The target is Golgi phosphoprotein 3.

Target sequence: MNARLERRADPTKSGGSHSEQSPAGSAGRTRPARPRSGERAPGPAERPRAVGHGRSALPDGLAARLYLLALDPATGKLASRSKLGLMLRAATLVDLQLAGRLADEEGRVVLATPRPGGASSAQAHLHLSPVSERMLAEIEAAGRKRWRYWVERHQRAAVGAVRDELVKARLIDVERYRRFGVLPAERLTLRQPLVRRHLLHAALDTLRPARLVTRVDLRDATLAVLAAAGDLRLVLPKEQRKRHKERLAQLAVRVGPVAPALRKALQKQAGAAAGG

Starting binder sequence: MSDDTADRRFAVLNRIVDSNSDLSEEEENDLFDFFDEIRGMNDGEEIRRQLRALAKVFKLSDEDVDEMLRVIR

Computed backbone of the complex, before any changes:
């Protein structure tokens, strides 16, 4: 029904209220305030509070989203900790690729020019996260390297860098304490648990057979693919990963060269862990 | 500390965590937190003392402890 809605044709890229995201508003239940830039009218009357309302305040970057999926709400600790650095670097590369800033040239990462139309004023409010900006600067400085090089580069610092972004965004809190009086430890708390639950549901939804591989949201599919590659059992237990093996392989093709690069980096790390 | 030294220590840590399947999620995180803390320490004897305390708490093998001691200055 309603094909005739083409006459309301403001947003061209379908999906309804787009061109720029949401919001713009500051948080708080007391402020409805923002003139949405989204034309889709403050769809729900309460949506004006969407951004700071405590509703779904999704972080912009895939690395931040993957970090939240790795955070175990029951323990305040990160799952797959030995693999998480590589996984977060991979997620950051996919963010840059989806932003049109990277391309693949025979297995090497090269800089790309964002689409001309997309680089206009609409791009002015699509900010790369600080983690993504830093990686882009590294790539600009070092020239053409393989995808696995960038997955492995600086992986040690990646977890802390993404944590710091999430703390600044007020999506997590960090409590530092000492175990047994001497061992430093950190406990993480989700400030908005529904954000993590939404991310989990959205990633797993891309695995349903009834969903066409070409039609699922690529960012959600990337989270599923990277979580599976890193054995992130909070997202996809081993048995379900095996059950969805073919589906994950199909989604990994859409994700692009980062997926096999992450898998090879993880295999290399596992060989070193086994002593050679 | 140099990035090469930090990367070597990180690789050893990854191997030890991956080879000790009995470590809990909390224990794995505590090991990473320890290695982050020692990056800013200059007292090698204190570092060794803390590592030995950690190894006893987590029941790490002598081989793992020896490998960690080799990458810590």
């Amino acid at each position: 029904m309603n094909a005739r809605l083409e006459r309301r044709a403001d947003p061209t890229k379908s999906g309804g209220s787009h061109s720029e995201q949401s919001p713009a508003g500051s948080a708080g239940r007391t402020r409805p305030a923002r003139p949405r830039s989204g034309e889709r009218a403050p769809g729900p009357a309460e949506r004006p509070r969407a951004v700071g309302h405590g509703r779904s305040a999704l972080p912009d970057g895939l690395a931040a989203r993957l970090y939240l999926l790795a955070l175990d709400p029951a323990t305040g600790k990160l799952a797959s900790r030995s693999k998480l650095g590589l996984m977060l670097r991979a997620a950051t590369l996919v963010d840059l690729q989806l932003a049109g800033r990277l391309a693949d040239e025979e297995g090497r990462v090269v800089l790309a020019t964002p689409r001309p139309g997309g680089a206009s004023s609409a791009q002015a409010h699509l900010h790369l996260s600080p983690v993504s900006e830093r990686m882009l600067a590294e790539i600009e400085a070092a020239g053409r390297k393989r995808w696995r090089y960038w997955v492995e580069r600086h992986q040690r610092a990646a977890v802390g860098a993404v944590r710091d972004e999430l703390v600044k965004a007020r999506l997590i809190d960090v409590e530092r304490y000492r175990r047994f009086g001497v061992l430093p430890a950190e406990r993480l708390t989700l400030r908005q648990p529904l954000v993590r639950r939404h991310l989990l549901h959205a990633a797993l939804d891309t695995l349903r057979p009834a969903r066409l591989v070409t039609r699922v949201d690529l960012r959600d599919a990337t989270l599923a693919v990277l979580a599976a590659a890193g054995d992130l059992r909070l997202v996809l237990p081993k048995e379900q990963r095996k059950r969805h093996k073919e589906r994950l392989a199909q989604l990994a093709v859409r994700v692009g060269p980062v997926a096999p690069a992450l898998r090879k980096a993880l295999q290399k790390q596992a060989g070193a862990a086994a002593g050679g | 500390m140099s990035d090469d030294t930090a990367d070597r220590r990180f690789a050893v840590l990854n191997r030890i965590v991956d080879s000790n399947s009995d470590l809990s999620e909390e224990e794995e995180n505590d090991l990473f937190d320890f290695f982050d803390e020692i990056r800013g320490m200059n007292d090698g004897e204190e570092i060794r003392r803390q590592l030995r305390a950690l190894a006893k708490v987590f029941k790490l093998s002598d081989e793992d402890v020896d490998e960690m001691l080799r990458v810590i200055r």

All structures and binding outcomes here are computed predictions, and none has been measured.

Do Phe32→Met and Arg39→Ile strengthen the binder's hold on the target? Both lie in the binder's second helix, where Phe32 rests against target Arg81 and Ser82, and Arg39 sits near the like-charged target Arg156.

No, predicted binding gets much weaker, and the starting design remains the incumbent. The model cannot place this binder reliably. A flexible methionine may replace the aromatic ring poorly, though either replacement could be responsible.

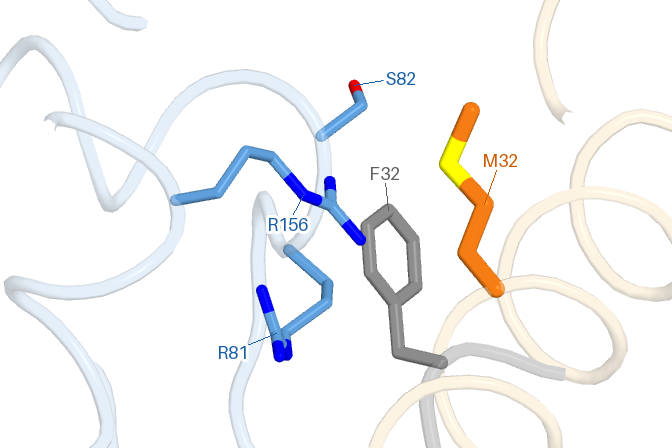
Phe32→Met with target Arg81, Ser82 and Arg156; close-ups show the old side chain in gray, the new one in orange and target residues in blue. Only one of the repeated predictions is pictured each time, with dashes for its possible hydrogen bonds; the text follows the consensus of the predictions, so the two can differ.

True or false: Asp3→Pro with Glu27→Ser weakens binding. Asp3, in the binder's first helix, forms a salt bridge with target Arg156, while Glu27, in the second, only grazes target Arg179.

True, binding is predicted to weaken, and the binder's position becomes uncertain. Both replacements remove a negative charge near a target arginine, which may explain the loss.

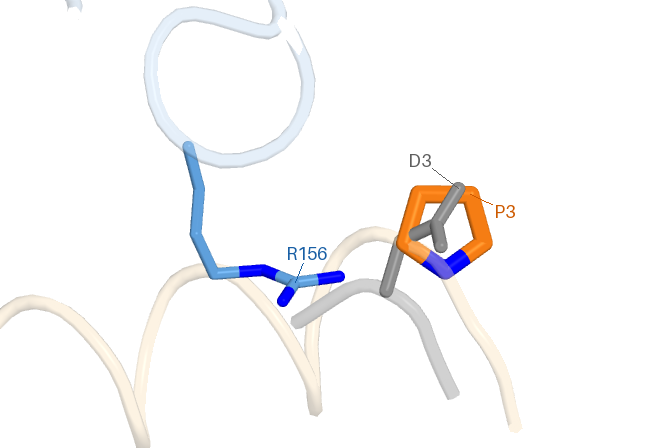
Asp3→Pro with target Arg156.

Is the binder improved by Asn14→Ile and Glu37→Asn? Asn14, in the first helix, lies against target Gln269. Glu37, in the second, pairs with target Arg178 and touches Pro184.

It appears so, by a large predicted margin, and this design becomes the incumbent. Ile14 keeps the Gln269 contact and also reaches target Ser82, while Asn37 stays on Pro184 but gives up the salt bridge. A branched, nonpolar side chain may fit the space between Ser82 and Gln269 better, although its effect cannot be separated from that of Asn37.

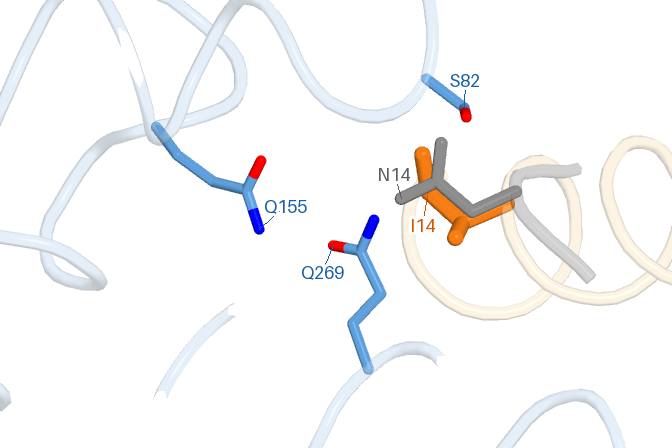
Asn14→Ile with target Ser82, Gln155 and Gln269.

How should a design with Phe10→Trp and Asn29→Asp rank against the incumbent? Phe10, in the first helix, leans on target Gln155 and Arg156. Asn29, in the second, meets a target loop at Lys77 and Leu78 and hydrogen-bonds to the Leu78 backbone.

Far below it in predicted binding. Both new residues keep the old contacts, and Asp29 adds a salt bridge to target Arg81, as do binder Asp33 and Asp36. However, binder Ala6 leaves Arg156, and Asp33 loses its hydrogen bond to the backbone of target Glu186. Crowding acids around one arginine may draw the helix away from other partners.

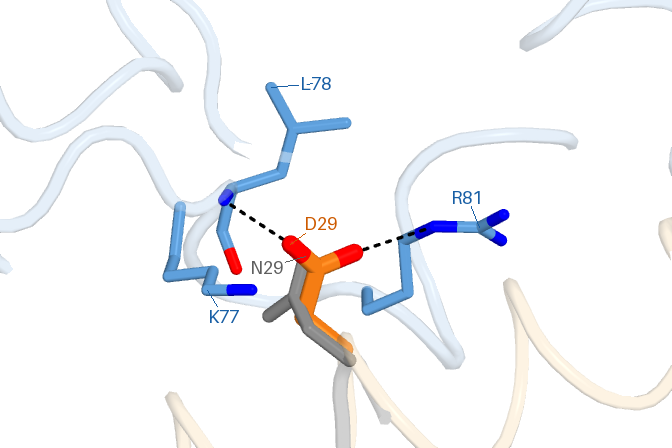
Asn29→Asp with target Lys77, Leu78 and Arg81.

Would Ile14→Arg and Glu26→Tyr help or hurt the interaction? Ile14 touches target Ser82 and Gln269, and Glu26, in the second helix, lies against target Lys77.

They hurt badly in the prediction, leaving no dependable bound arrangement. Adding a positive charge and removing a negative one probably suits this basic surface poorly, and both new side chains are bulkier.

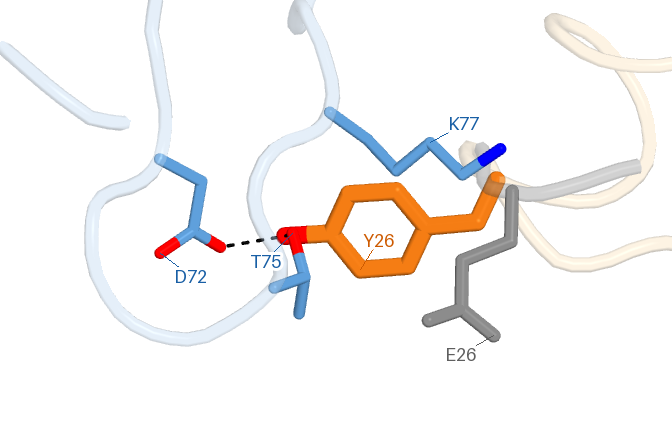
Glu26→Tyr with target Asp72, Thr75 and Lys77.

Do Asp7→Trp and Leu23→Arg tighten the binder's grip? Asp7, in the first helix, makes a salt bridge with target Arg156. Leu23 sits in a loop and has no lasting contact with the target.

No, modelled binding gets weaker. The binder shifts, with Trp7 against target Lys268 and Ala272 and Arg23 still making no stable contact. Salt bridges form from binder Asp3 to target Arg153 and from Asp36 to Arg81, but binder Asp18 loses its hydrogen bond to target Ser82. The large ring may favor a different seating at the expense of that bond.

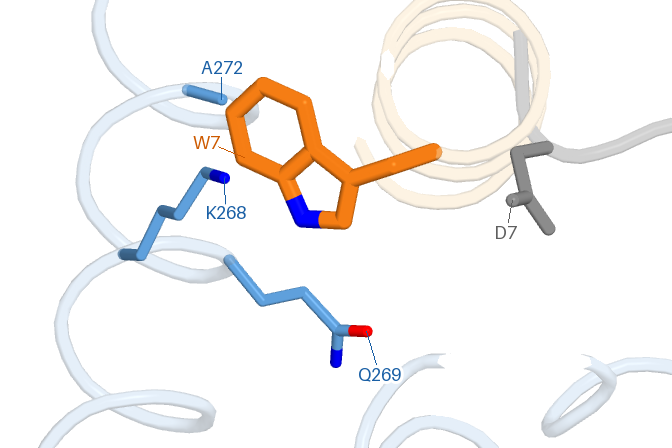
Asp7→Trp with target Lys268, Gln269 and Ala272, the old binder overlaid on the new pose.

True or false: Phe10→Trp with Glu28→Leu makes a weaker binder. Phe10 rests on target Gln155 and Arg156, while Glu28, in the second helix, has no regular partner on the target.

True, it is predicted to be much weaker. Trp10 keeps both neighbors and Leu28 finds none, but the binder moves. The Asp18 hydrogen bond to target Ser82 goes, as does the packing of binder Ala6 on Arg156 and Asp30 on Arg179. The replaced residues' contacts do not explain this, though losing negative charge might matter even at a distance.

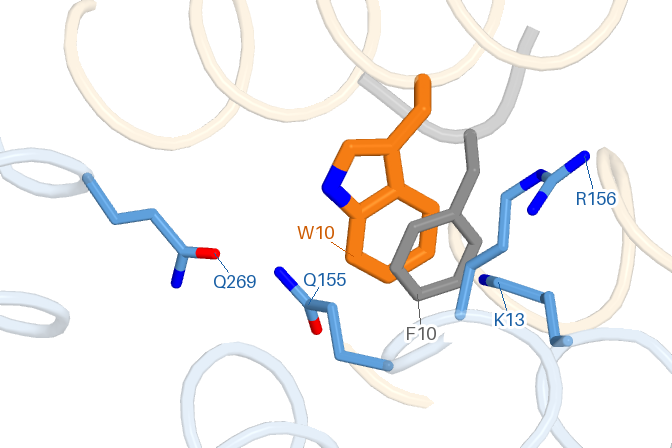
Phe10→Trp with target Lys13, Gln155, Arg156 and Gln269.

Do Asp3→Gln and Ile14→Gln make for a better design? Asp3 pairs with target Arg156, and Ile14 spans target Ser82 and Gln269.

It appears not; computed binding worsens sharply. Gln3 merely brushes target His154 and Arg156, Gln14 keeps only Gln269, and Asp18 again loses its bond to Ser82. New contacts from binder Asp36 to target Arg81 and from Gln50 to Pro184 do not compensate. Glutamine offers neither a charge nor isoleucine's nonpolar shape, and either loss could matter.

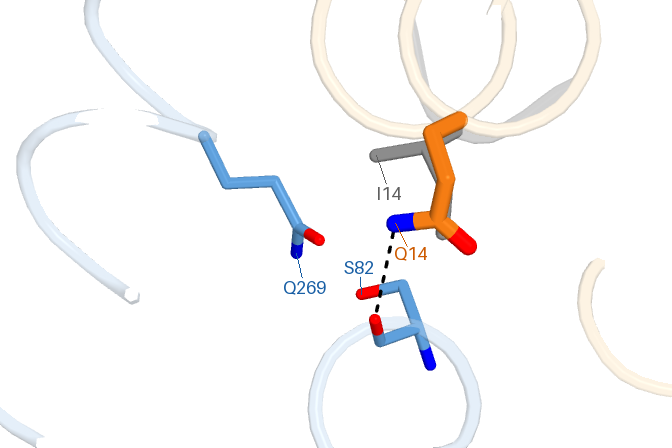
Ile14→Gln with target Ser82 and Gln269.

Where should Phe32→Asp with Arg39→Gln rank against the incumbent? Phe32 covers target Arg81 and Ser82, and Arg39 lies close to target Arg156.

Far below it, with no trustworthy pose predicted. Aspartate could in principle pair with Arg81, and glutamine removes a repulsion, so charge alone would suggest a gain. As with methionine, losing the broad ring at position 32 is a plausible cause, but Arg39 changes in both designs too.

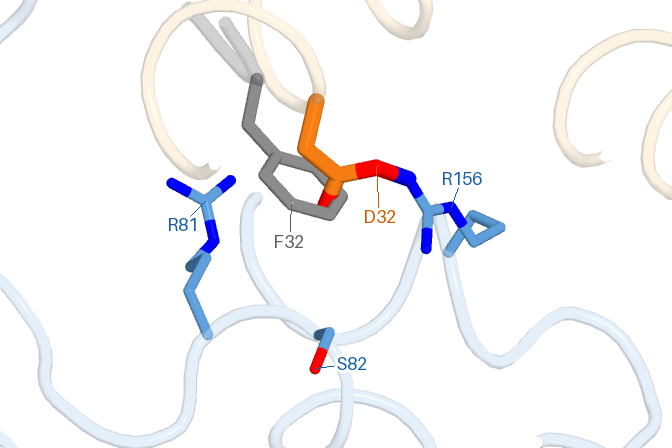
Phe32→Asp with target Arg81, Ser82 and Arg156.

Would Glu28→Arg and Asp30→Phe aid or harm binding? Glu28 makes no sustained contact, while Asp30, also in the second helix, forms salt bridges with target Lys77 and with Arg179 on a strand.

They do great harm to predicted binding, and the model finds no convincing placement. Phenylalanine cannot make either salt bridge, and Arg28 reverses a charge near a basic surface, so the damage is probably electrostatic.

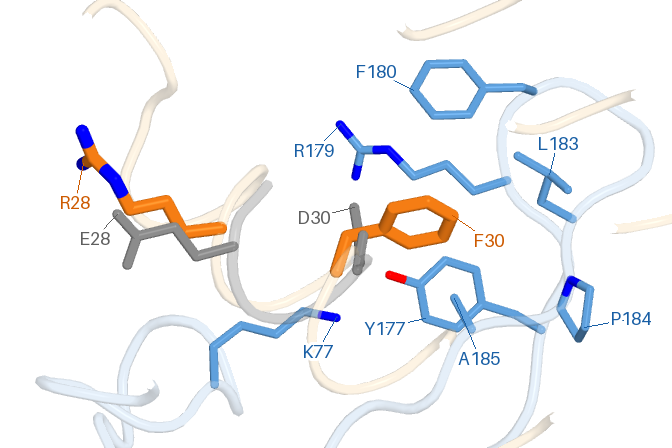
Asp30→Phe and Glu28→Arg with target Lys77, Tyr177, Arg179, Phe180, Leu183, Pro184 and Ala185.

Is the hold on the target strengthened by Asp7→Ile and Asp18→Pro? Both are in the first helix, where Asp7 pairs with target Arg156 and Asp18 hydrogen-bonds to target Ser82.

No, it is expected to be far weaker. Ile7 hardly reaches Arg156, and Pro18 has no stable partner. The binder shifts so that its Glu28 takes over the bond to Ser82, while Phe10 leaves target Gln155 and Ile14 leaves Gln269. Two polar anchors are gone, and proline may also distort the helix.

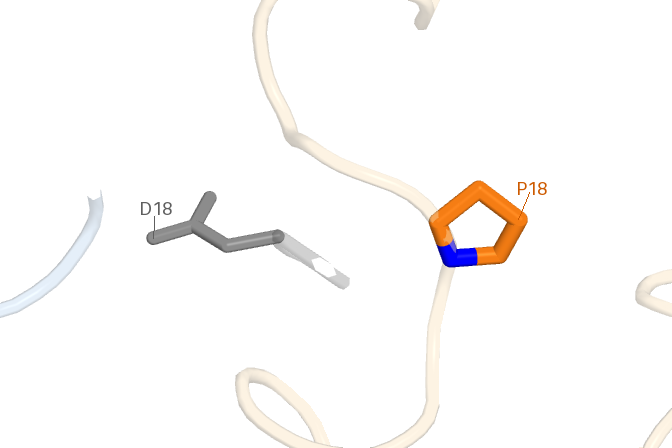
Asp18→Pro, with the old binder overlaid on the new pose and no target residue near enough to draw.

True or false: Phe10→Trp with Arg15→Lys loosens binding. Phe10 lies on target Gln155 and Arg156, and Arg15, also in the first helix, touches target Ala273 and Gly276.

False, predicted binding is stronger, and this design becomes the incumbent. Trp10 keeps the same partners, while Lys15 lies against Ala272 and Ala273. Binder Ala6 leaves Arg156, but Asp3 gains a salt bridge and a backbone hydrogen bond with target Arg153. The slimmer lysine may let the helix settle more snugly. Trp10 also appears in two much poorer designs, so the gain belongs to this pair and cannot be assigned to either replacement.

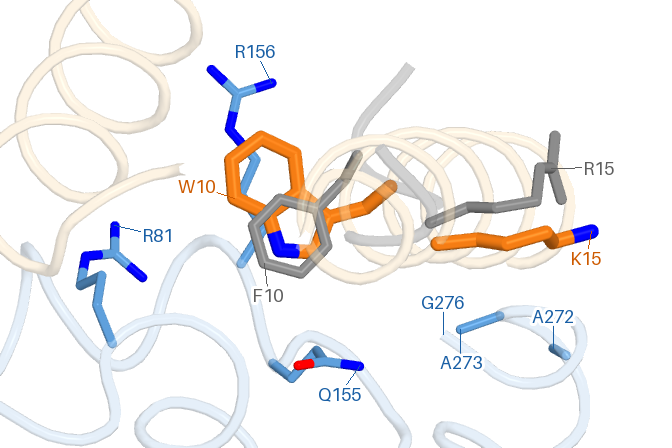
Phe10→Trp and Arg15→Lys with target Arg81, Gln155, Arg156, Ala272, Ala273 and Gly276.

Is the incumbent improved by Asp33→Leu and Gln50→Ile? Asp33, in the second helix, hydrogen-bonds to the backbone of target Glu186 despite their like charges. Gln50, in the third, skims target Val182 and Pro184.

It appears not; modelled binding falls steeply and the pose is unresolved. Leucine removes the repulsion but cannot form the hydrogen bond, which may be worth more. Ile50 could also contribute.

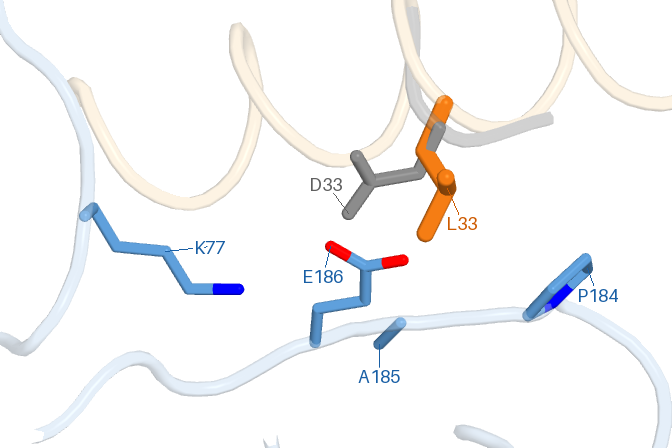
Asp33→Leu with target Lys77, Pro184, Ala185 and Glu186.

How does a design with Ile14→Leu and Arg39→Trp compare with the incumbent? Ile14 now rests on target Gln269, and Arg39 lies against target Arg156 despite their shared charge.

It ranks lower in predicted binding. Leu14 and Trp39 keep those partners and binder Asp18 gains contact with target Ala273, but Asp3 loses its packing on target Arg153 and His154 and its backbone hydrogen bond to Arg153. Either change in shape may nudge the start of the first helix out of place.

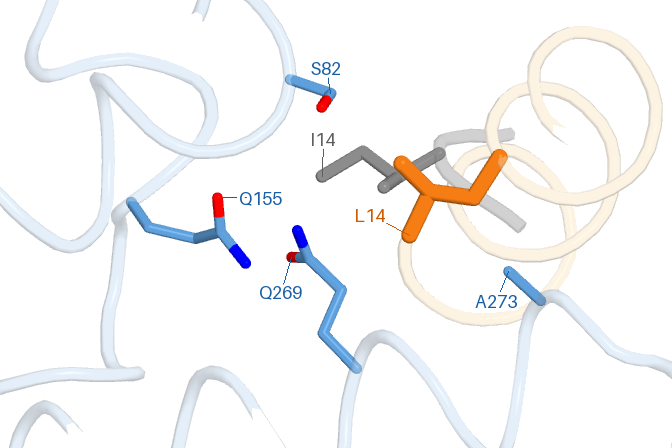
Ile14→Leu with target Ser82, Gln155, Gln269 and Ala273.

The best design overall carries Phe10→Trp, Asn14→Ile, Arg15→Lys and Glu37→Asn. It is predicted to bind far better than the start, with a confidently modelled interface.

Final binder sequence: MSDDTADRRWAVLIKIVDSNSDLSEEEENDLFDFFDNIRGMNDGEEIRRQLRALAKVFKLSDEDVDEMLRVIR

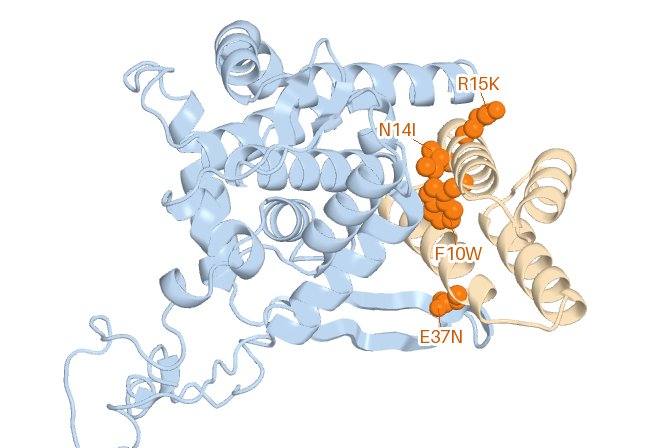
The whole final complex, with the target pale blue, the binder pale orange and side chains that differ from the start as orange spheres.

The predictions favor an acidic binder with a few well-fitted nonpolar side chains, though every replacement comes paired, so preferences at single positions are inferences. In the first helix, they favor Asp3, Asp4 and Asp7 facing target Arg153, an aromatic ring at position 10 against Gln155 and Arg156, and isoleucine at 14 against Gln269. Lys15, together with Trp10, suits the surface at target Ala272 and Ala273, and Asp18 supplies the hydrogen bond to Ser82.

In the second helix, the favored design has Asn29 and Asp33 bonding to the target backbone at Leu78 and Glu186, and Phe32 covering Arg81 and Ser82. Glu25 pairs with target Arg233, Asp30 with Lys77 and Arg179, and Asp36 with Arg81. In the third, nonpolar Leu54 and Val57 meet target Leu183 and Phe180, although neither is varied here.

The predictions disfavor trading the anchoring aspartates for nonpolar residues or proline, losing the ring at 32, and adding positive charge. A new salt bridge or a removed repulsion does not ensure a gain, and such changes are best judged by whether the existing hydrogen bonds and packing survive.